A lysine on one helix of the target, a VapC9 PIN-like domain-containing protein, offers a binder both a charged tip for hydrogen bonds and a long hydrocarbon stem for packing. Beside it lies a hydrophobic patch bordered by other charged residues.

Target sequence: MRSGKLLIIDSSLLMAIAEKRGLSLDRLFEDTLYKFELATTSSVLNELKKMASSKGGKALKARAALSIAEKLRIVDSVTEDVDTDVIEVAAKLRGIVATCDLELRRKAMRRGVPTLFLRSRKRLMVNSPVGGYLP

The binder is a nanobody with this starting sequence: QVQLQESGGGLVQPGGSLRLSCAASGSISRAALLGWYRQAPGKQREPVAISPNPSKTYYAEPVKGRFTISRDNAQNKVYLQMNSLKPEDTAVYYCWLIMLRRLTLSWGQGTQVTVSS

Predicted structure:
């Protein structure tokens, strides 16, 4: 029986899910020790709303990402900075930060928060700090 | 896993119309999002039209007013009506969906649309 874990998904991974050929979280979940509950933060929702309302070329992709995010569990933000918020929410709930953003991954690891990271645009890897709260 | 197959592409003159069809191997009523992407020669794949549910549709700016996405949940089909076609609409068009459970993404194999005199 796999342990249940909360996956806090950031904007970069939501954008990647909405566009990437061959990306499948199902295949990743079959290869890990965890059964994930998918979530994001209200700060991520707000960031995606701003991007979807912009005139830039990414507006439709951001709308797609937002449409997916709205169907996840939404966790209330604990701070204004989106990157910090994702990390602190995950720490509070003993969850995992899921991201394509290398700097966010680095910040999470320094904070002692495990990450699920899209390394090669086709593969996600769980990175857990030594002595952290993941088995 | 839902499999997708596009049809309806072809050669058309500028100003013409085509209706693309996408047949799904399973129910599309539980899709978190579905839509159409295109890839022109030498360019990256880009979204054209998306629909998170039967009552909401969104379009890329270059196709607004000319393209219409629709669906038939009973027959598990997704459509793209393309009117007033321009040479810059020439691309391979892909049907795309993501299922809510586990966020499983499916792509079709694509159908070629060529707009040329």

That lysine is target K71. Numbering is sequential along each chain and follows no antibody scheme. All structures and binding effects here are computed, and none is measured. Each trial alters the parent sequence, meaning the best design so far, and residues belong to the binder unless marked as the target's.

## Trial 1: CDR2 tyrosine

What does Y58->Q do?

Prediction: The variant ranks far lower. Y58 lies against target R63, whereas the glutamine variant has no reliable placement. A flat ring probably supports the arginine better than a flexible amide does.

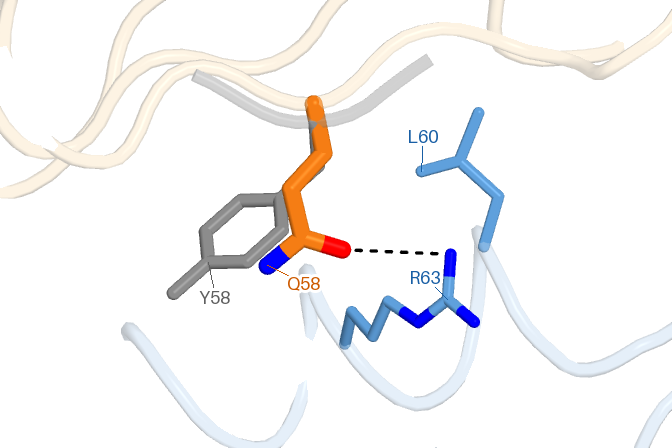
Y58->Q near target L60 and R63, with the old side chain gray, the new one orange and target residues blue. Only one of the repeated predictions is pictured each time, with dashes for its possible hydrogen bonds; the text counts only contacts that most of the models share.

## Trial 2: Two new charges

How does L33->I/I50->K/Y59->V/I98->D fare?

Prediction: The modelled interface deteriorates sharply, leaving no dependable arrangement. In the parent sequence, L33, I50 and I98 together cover target L60, R63, A64 and I68, while Y59 only grazes the site. Burying charges on this largely nonpolar surface is a likely cost, though no substitution is isolated.

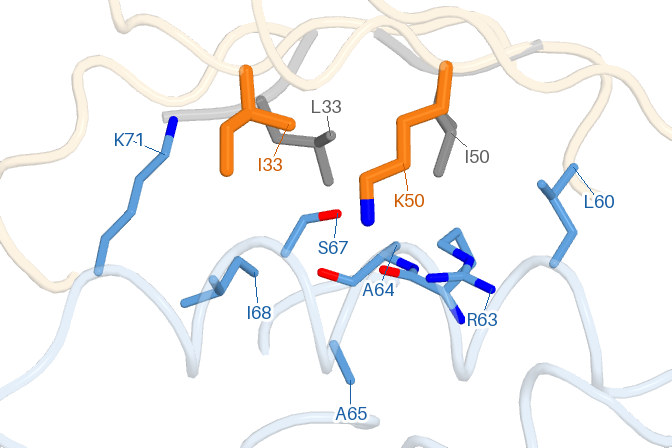
I50->K and L33->I on the earlier pose, near target L60, A64 and I68.

## Trial 3: CDR2 and CDR3

What follows from P52->A/L100->I/T104->S?

Prediction: The set is computed to be unfavorable. A52 loses proline's packing on target S67 and its backbone hydrogen bond to target K71, which I100 hardly reaches. S104 gives up the hydrogen bond to target D26. Gains elsewhere, including a bond from W107 to the target K20 backbone, apparently do not compensate.

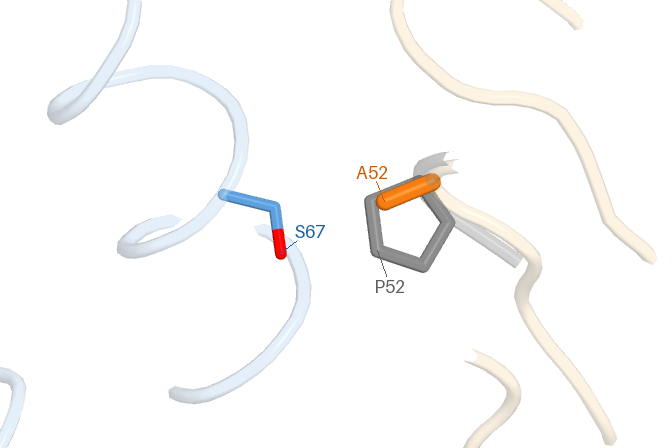
P52->A beside target S67.

## Trial 4: Methionine in CDR1

What is the effect of L33->M?

Prediction: Predicted affinity falls steeply. L33 rests on target A64 and I68, but with methionine the docking becomes uncertain. Both are hydrophobic, so length or shape seems to matter here.

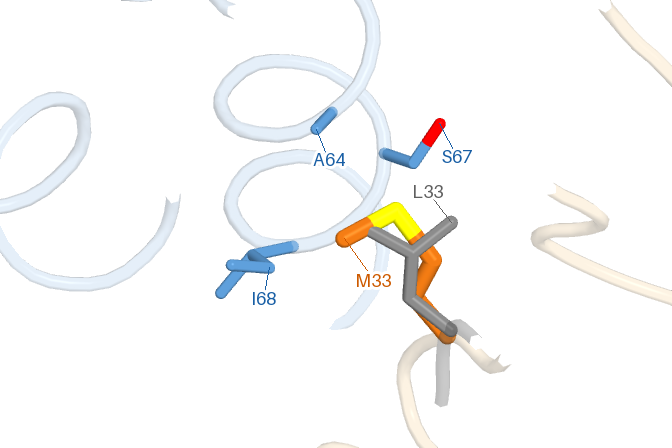
L33->M beside target A64, S67 and I68.

## Trial 5: A leucine isomer

How does L100->I, in CDR3, rank on its own?

Prediction: It ranks about level, and the starting design remains the parent sequence. Position 100 loses its packing on target K71, while L33 replaces P52 against target S67. The lost contact appears dispensable in this setting.

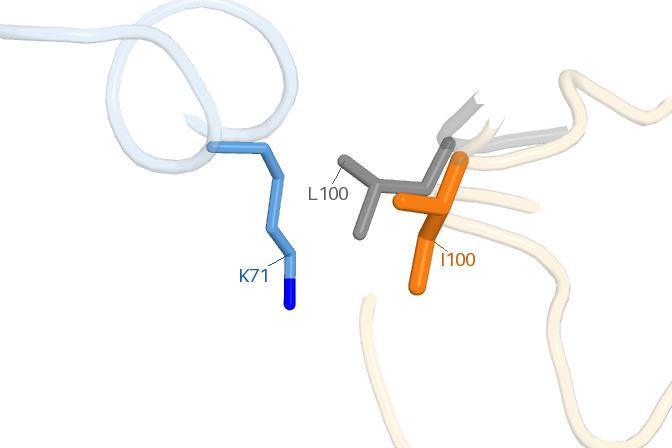
L100->I beside target K71.

## Trial 6: CDR1 and CDR3

What happens with A31->E/L33->V/L105->W?

Prediction: The modelled interface improves, and this becomes the parent sequence. E31 makes a backbone hydrogen bond to target K71, which A31 only brushes. Position 33 moves its packing from target A64 and I68 to S67 and K71, and W105 covers target I17, L23 and L25, where leucine makes little contact.

Elsewhere, W96 gains target I68 and L100 gains target L72, although T104 loses its hydrogen bond. Broader nonpolar coverage may explain the result, but the credit belongs to the set.

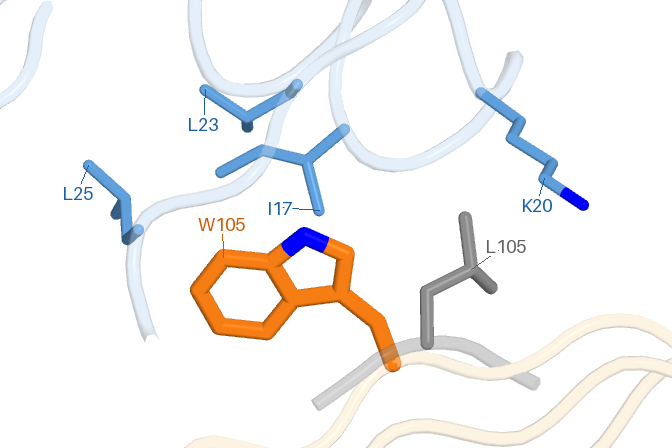
L105->W among target I17, K20, L23 and L25.

## Trial 7: The isomer with new neighbors

What does L100->I do in this parent sequence?

Prediction: Predicted affinity rises, and the substitution is kept. Isoleucine retains leucine's contacts with target I68, K71 and L72 and adds L38, on a target strand. Its branching, neutral in trial 5, probably helps now that position 100 sits against the hydrophobic patch.

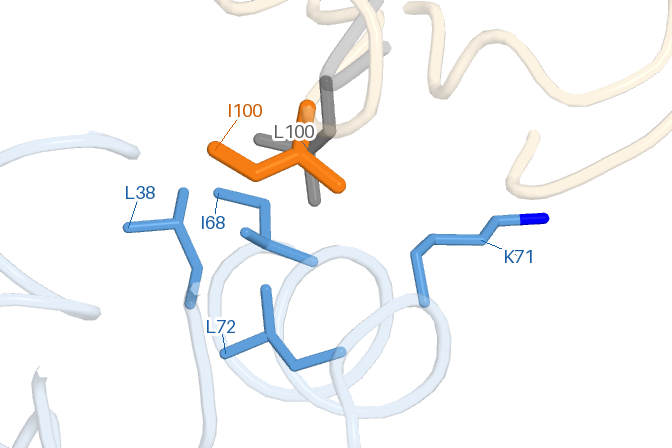
L100->I among target L38, I68, K71 and L72.

## Trial 8: Three aliphatic positions

How does V33->E/I50->Y/I100->K compare?

Prediction: It is computed to be strongly unfavorable, with no trustworthy complex. V33 packs against target S67 and K71, I50 against target L60 and A64, and I100 against the hydrophobic patch. Charges at 33 and 100 may be costly to bury, and tyrosine may crowd the helix.

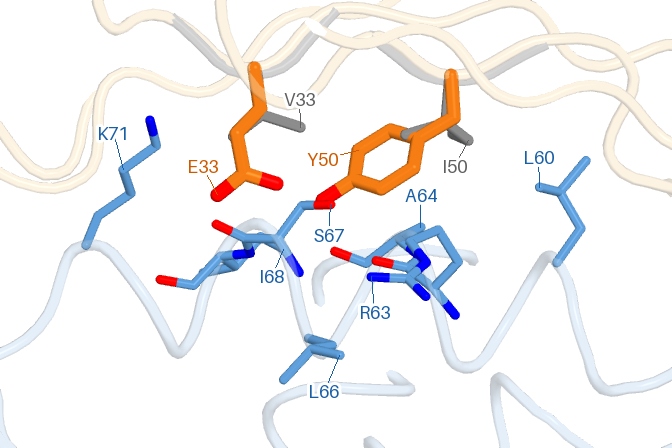
I50->Y and V33->E on the earlier pose, near target L60, A64, S67 and K71.

## Trial 9: All three loops

What comes of E31->F/I50->G/Y58->N/L103->I?

Prediction: The design ranks much lower, and its contacts cannot be assigned. Glycine removes the side chain covering target L60 and A64, and asparagine removes the ring on target R63, both plausible costs. The effects of F31, near target K71, and of reshaping L103, against target F29 and L38, cannot be separated out.

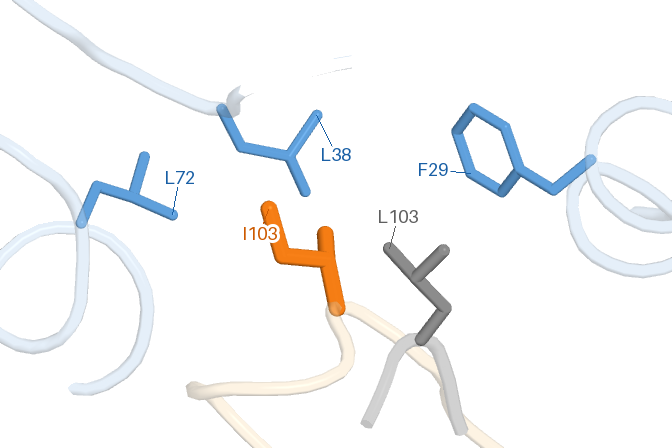
L103->I on the earlier pose, near target F29, L38 and L72.

## Trial 10: Smaller side chains

Where does R30->S/E31->N/I98->V/W105->A rank?

Prediction: It ranks higher and becomes the parent sequence. N31 keeps the backbone hydrogen bond to target K71 and bonds to it through the side chain too. V98 still meets target I68, and position 30 has no lasting contact either way.

A105 surrenders tryptophan's packing, by now on target L25 and F29, and I100 leaves target L38 and L72. However, L103 reaches target I17 and R102 settles against target D26. The added bond and repacked loop may together outweigh the losses.

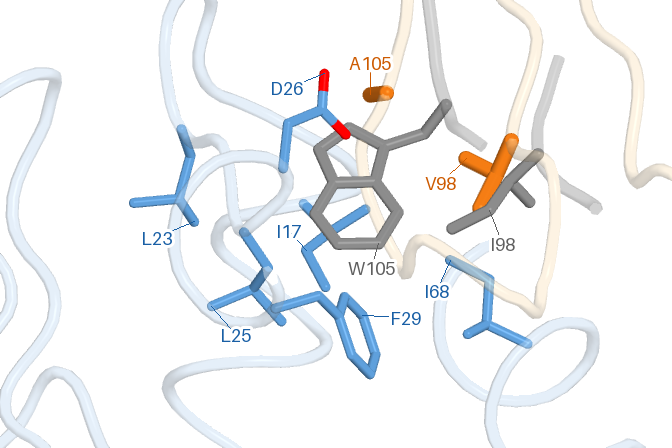
W105->A and I98->V near target I17, L25, F29 and I68.

## Trial 11: Bulk and charge reversal

What does V33->Y/V98->I/R102->D/A105->I do?

Prediction: Predicted affinity falls sharply, and no clear binding mode emerges. Tyrosine may not fit where V33 meets target S67, I68 and K71, and D102 replaces a salt bridge to target D26 with a like charge. The other substitutions seem milder, since earlier parent sequences accommodate I98 and large residues at 105.

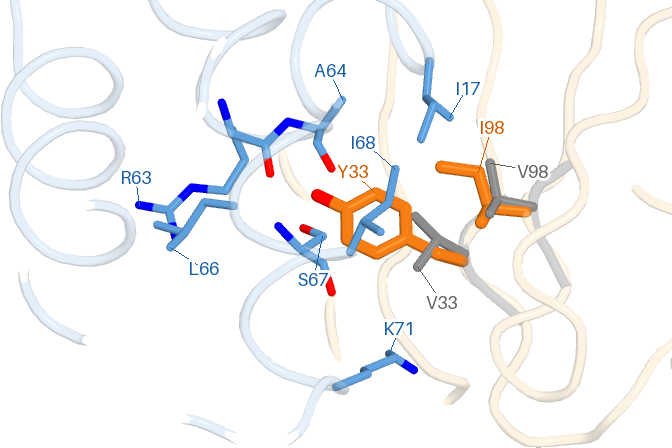
V33->Y and V98->I on the earlier pose, near target S67, I68 and K71.

## Trial 12: Hydroxyl side chains

How does N31->T/K56->T/R102->T/T104->S fare?

Prediction: The ranking is essentially unchanged, so the parent sequence stays. T31 retains only the backbone bond to target K71, and T102 loses the salt bridge to target D26. Positions 56 and 104 have little or no contact before or after. The lost polar interactions may be worth little because water competes for them.

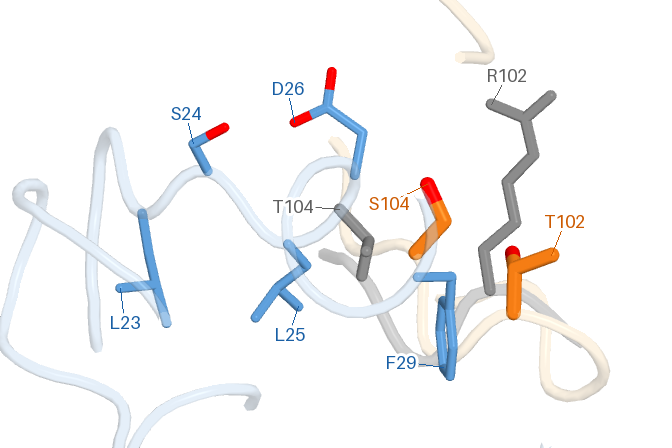
R102->T and T104->S near target S24, D26 and F29.

## Trial 13: Polar replacements

What results from Y58->S/Y59->E/V98->R/L103->S?

Prediction: The modelled interface deteriorates severely, leaving the binder's position unresolved. Y59 is peripheral, but Y58 rests on target R63, V98 on target I68, and L103 among target I9, I17, L25 and L38. Serines probably leave gaps, while arginine brings charge to a nonpolar surface.

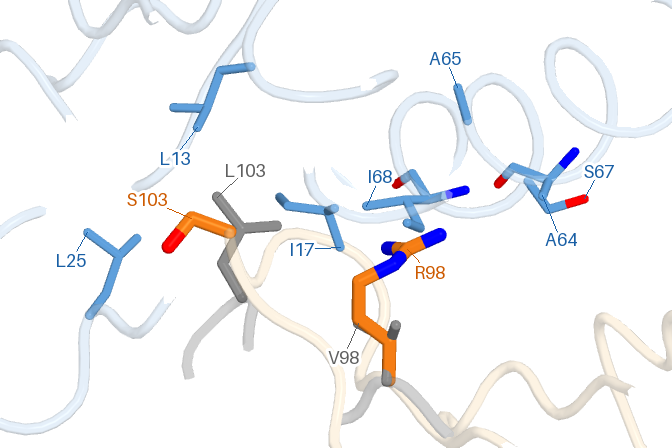
L103->S and V98->R on the earlier pose, near target I17, L25 and I68.

## Trial 14: CDR2 asparagine

What is the effect of N53->S?

Prediction: It is computed to be roughly neutral and is not kept. N53 only skims target K71 and serine makes no persistent contact, as suits a position at the rim. R102 also loses its packing on target D26, at no evident cost.

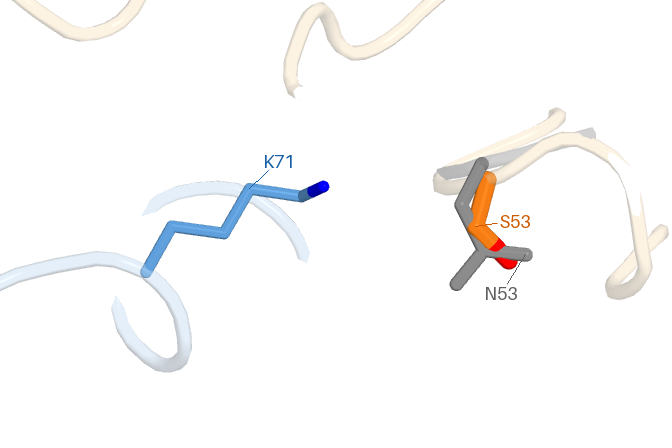
N53->S beside target K71.

## Trial 15: Redistributed charges

How does N31->D/V33->R/R102->N/T104->W rank?

Prediction: It ranks far lower, without a credible docking. Arginine puts a long, positive side chain where V33 touches target K71, suggesting crowding and repulsion. Trial 12 tolerates changes at the other three positions, but aspartate at 31 or bulky tryptophan near target D26 could still contribute.

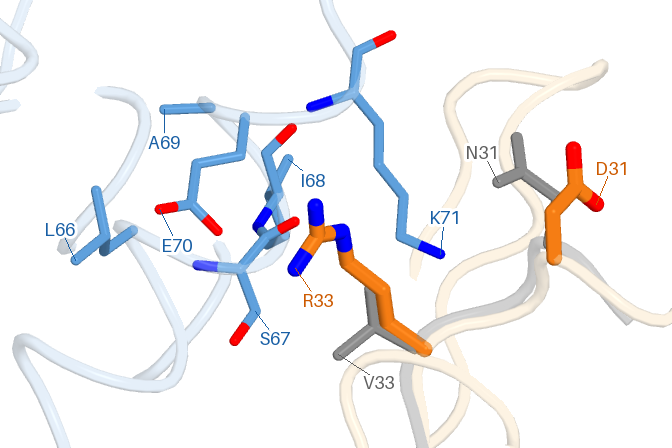
V33->R and N31->D on the earlier pose, near target S67, I68, E70 and K71.

## Trial 16: Across CDR2

What happens with I50->R/P52->L/Y58->S?

Prediction: The combination is computed to be highly unfavorable, and the binder shifts. R50 trades packing on target L60 and A64 for a hydrogen bond to target S67 and a salt bridge to target E70. L52 lies against target E70 and K71, S58 leaves target R63, and framework Y37 loses its bond to the target A18 backbone. The new polar contacts seem a poor exchange for the original seating.

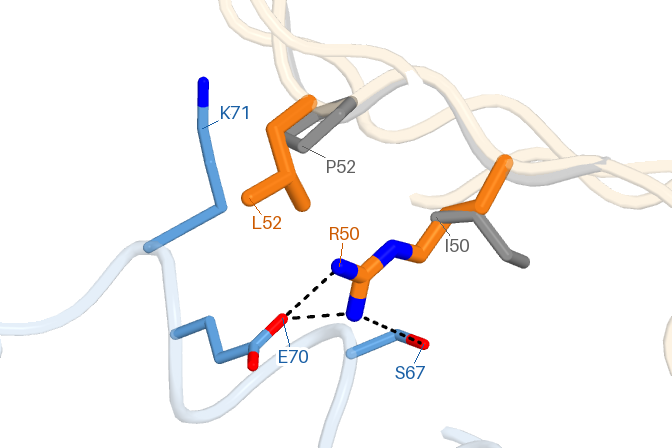
P52->L and I50->R near target S67, E70 and K71, with the old binder laid onto the new pose.

## Trial 17: CDR3 arginine

What does R102->T do alone?

Prediction: Predicted affinity holds about steady, and the parent sequence is retained. Threonine loses the salt bridge but packs against target D26 and F29, suggesting that the charge pair is optional.

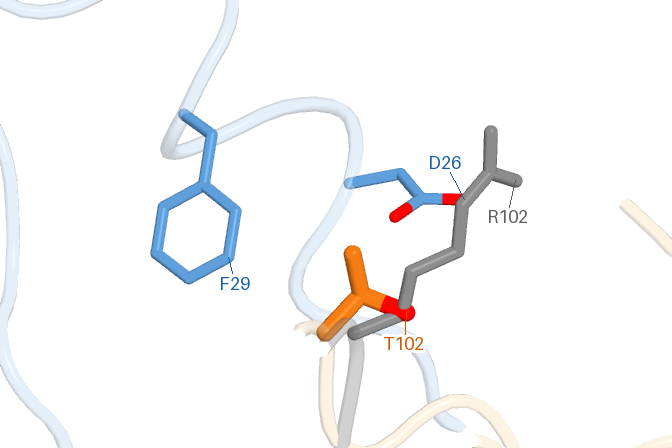
R102->T beside target D26 and F29.

## What the predictions favor

The best design comes from trial 10 and carries R30->S/A31->N/L33->V/I98->V/L100->I/L105->A. It ranks far higher than the start, with a confidently modelled interface.

Its sequence is: QVQLQESGGGLVQPGGSLRLSCAASGSISSNAVLGWYRQAPGKQREPVAISPNPSKTYYAEPVKGRFTISRDNAQNKVYLQMNSLKPEDTAVYYCWLVMIRRLTASWGQGTQVTVSS

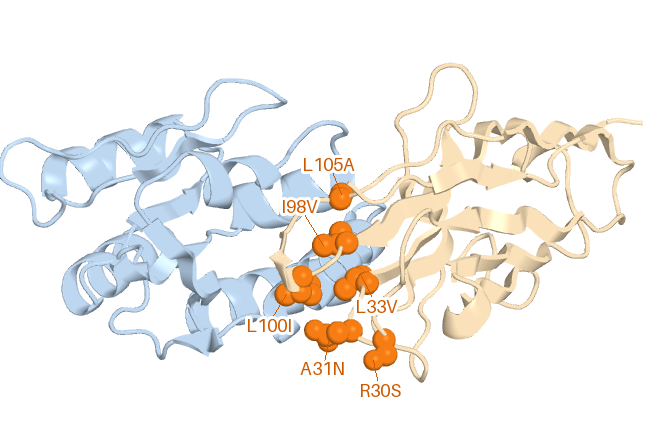
The final complex, with the target pale blue, the binder pale orange and side chains that differ from the start as orange spheres.

The predictions favor compact hydrophobic side chains along the target helix from L60 to K71: V33, I50, V98 and, given suitable neighbors, I100. They also favor tyrosine at 58 against target R63 and leucine at 103 in the hydrophobic patch. The backbones of N31 and P52 hold target K71, while Y37, W96 and W107 hydrogen-bond to the target backbone at A18, I17 and K20, respectively.

Positions 31, 53, 56, 102 and 104 accept small polar residues, and 105 need not be large. The clearest things to avoid are methionine at 33 and glutamine at 58. Combined substitutions also argue, less directly, against other long residues at 33, any loss of the ring at 58, and charges at 33, 50, 98 or 100.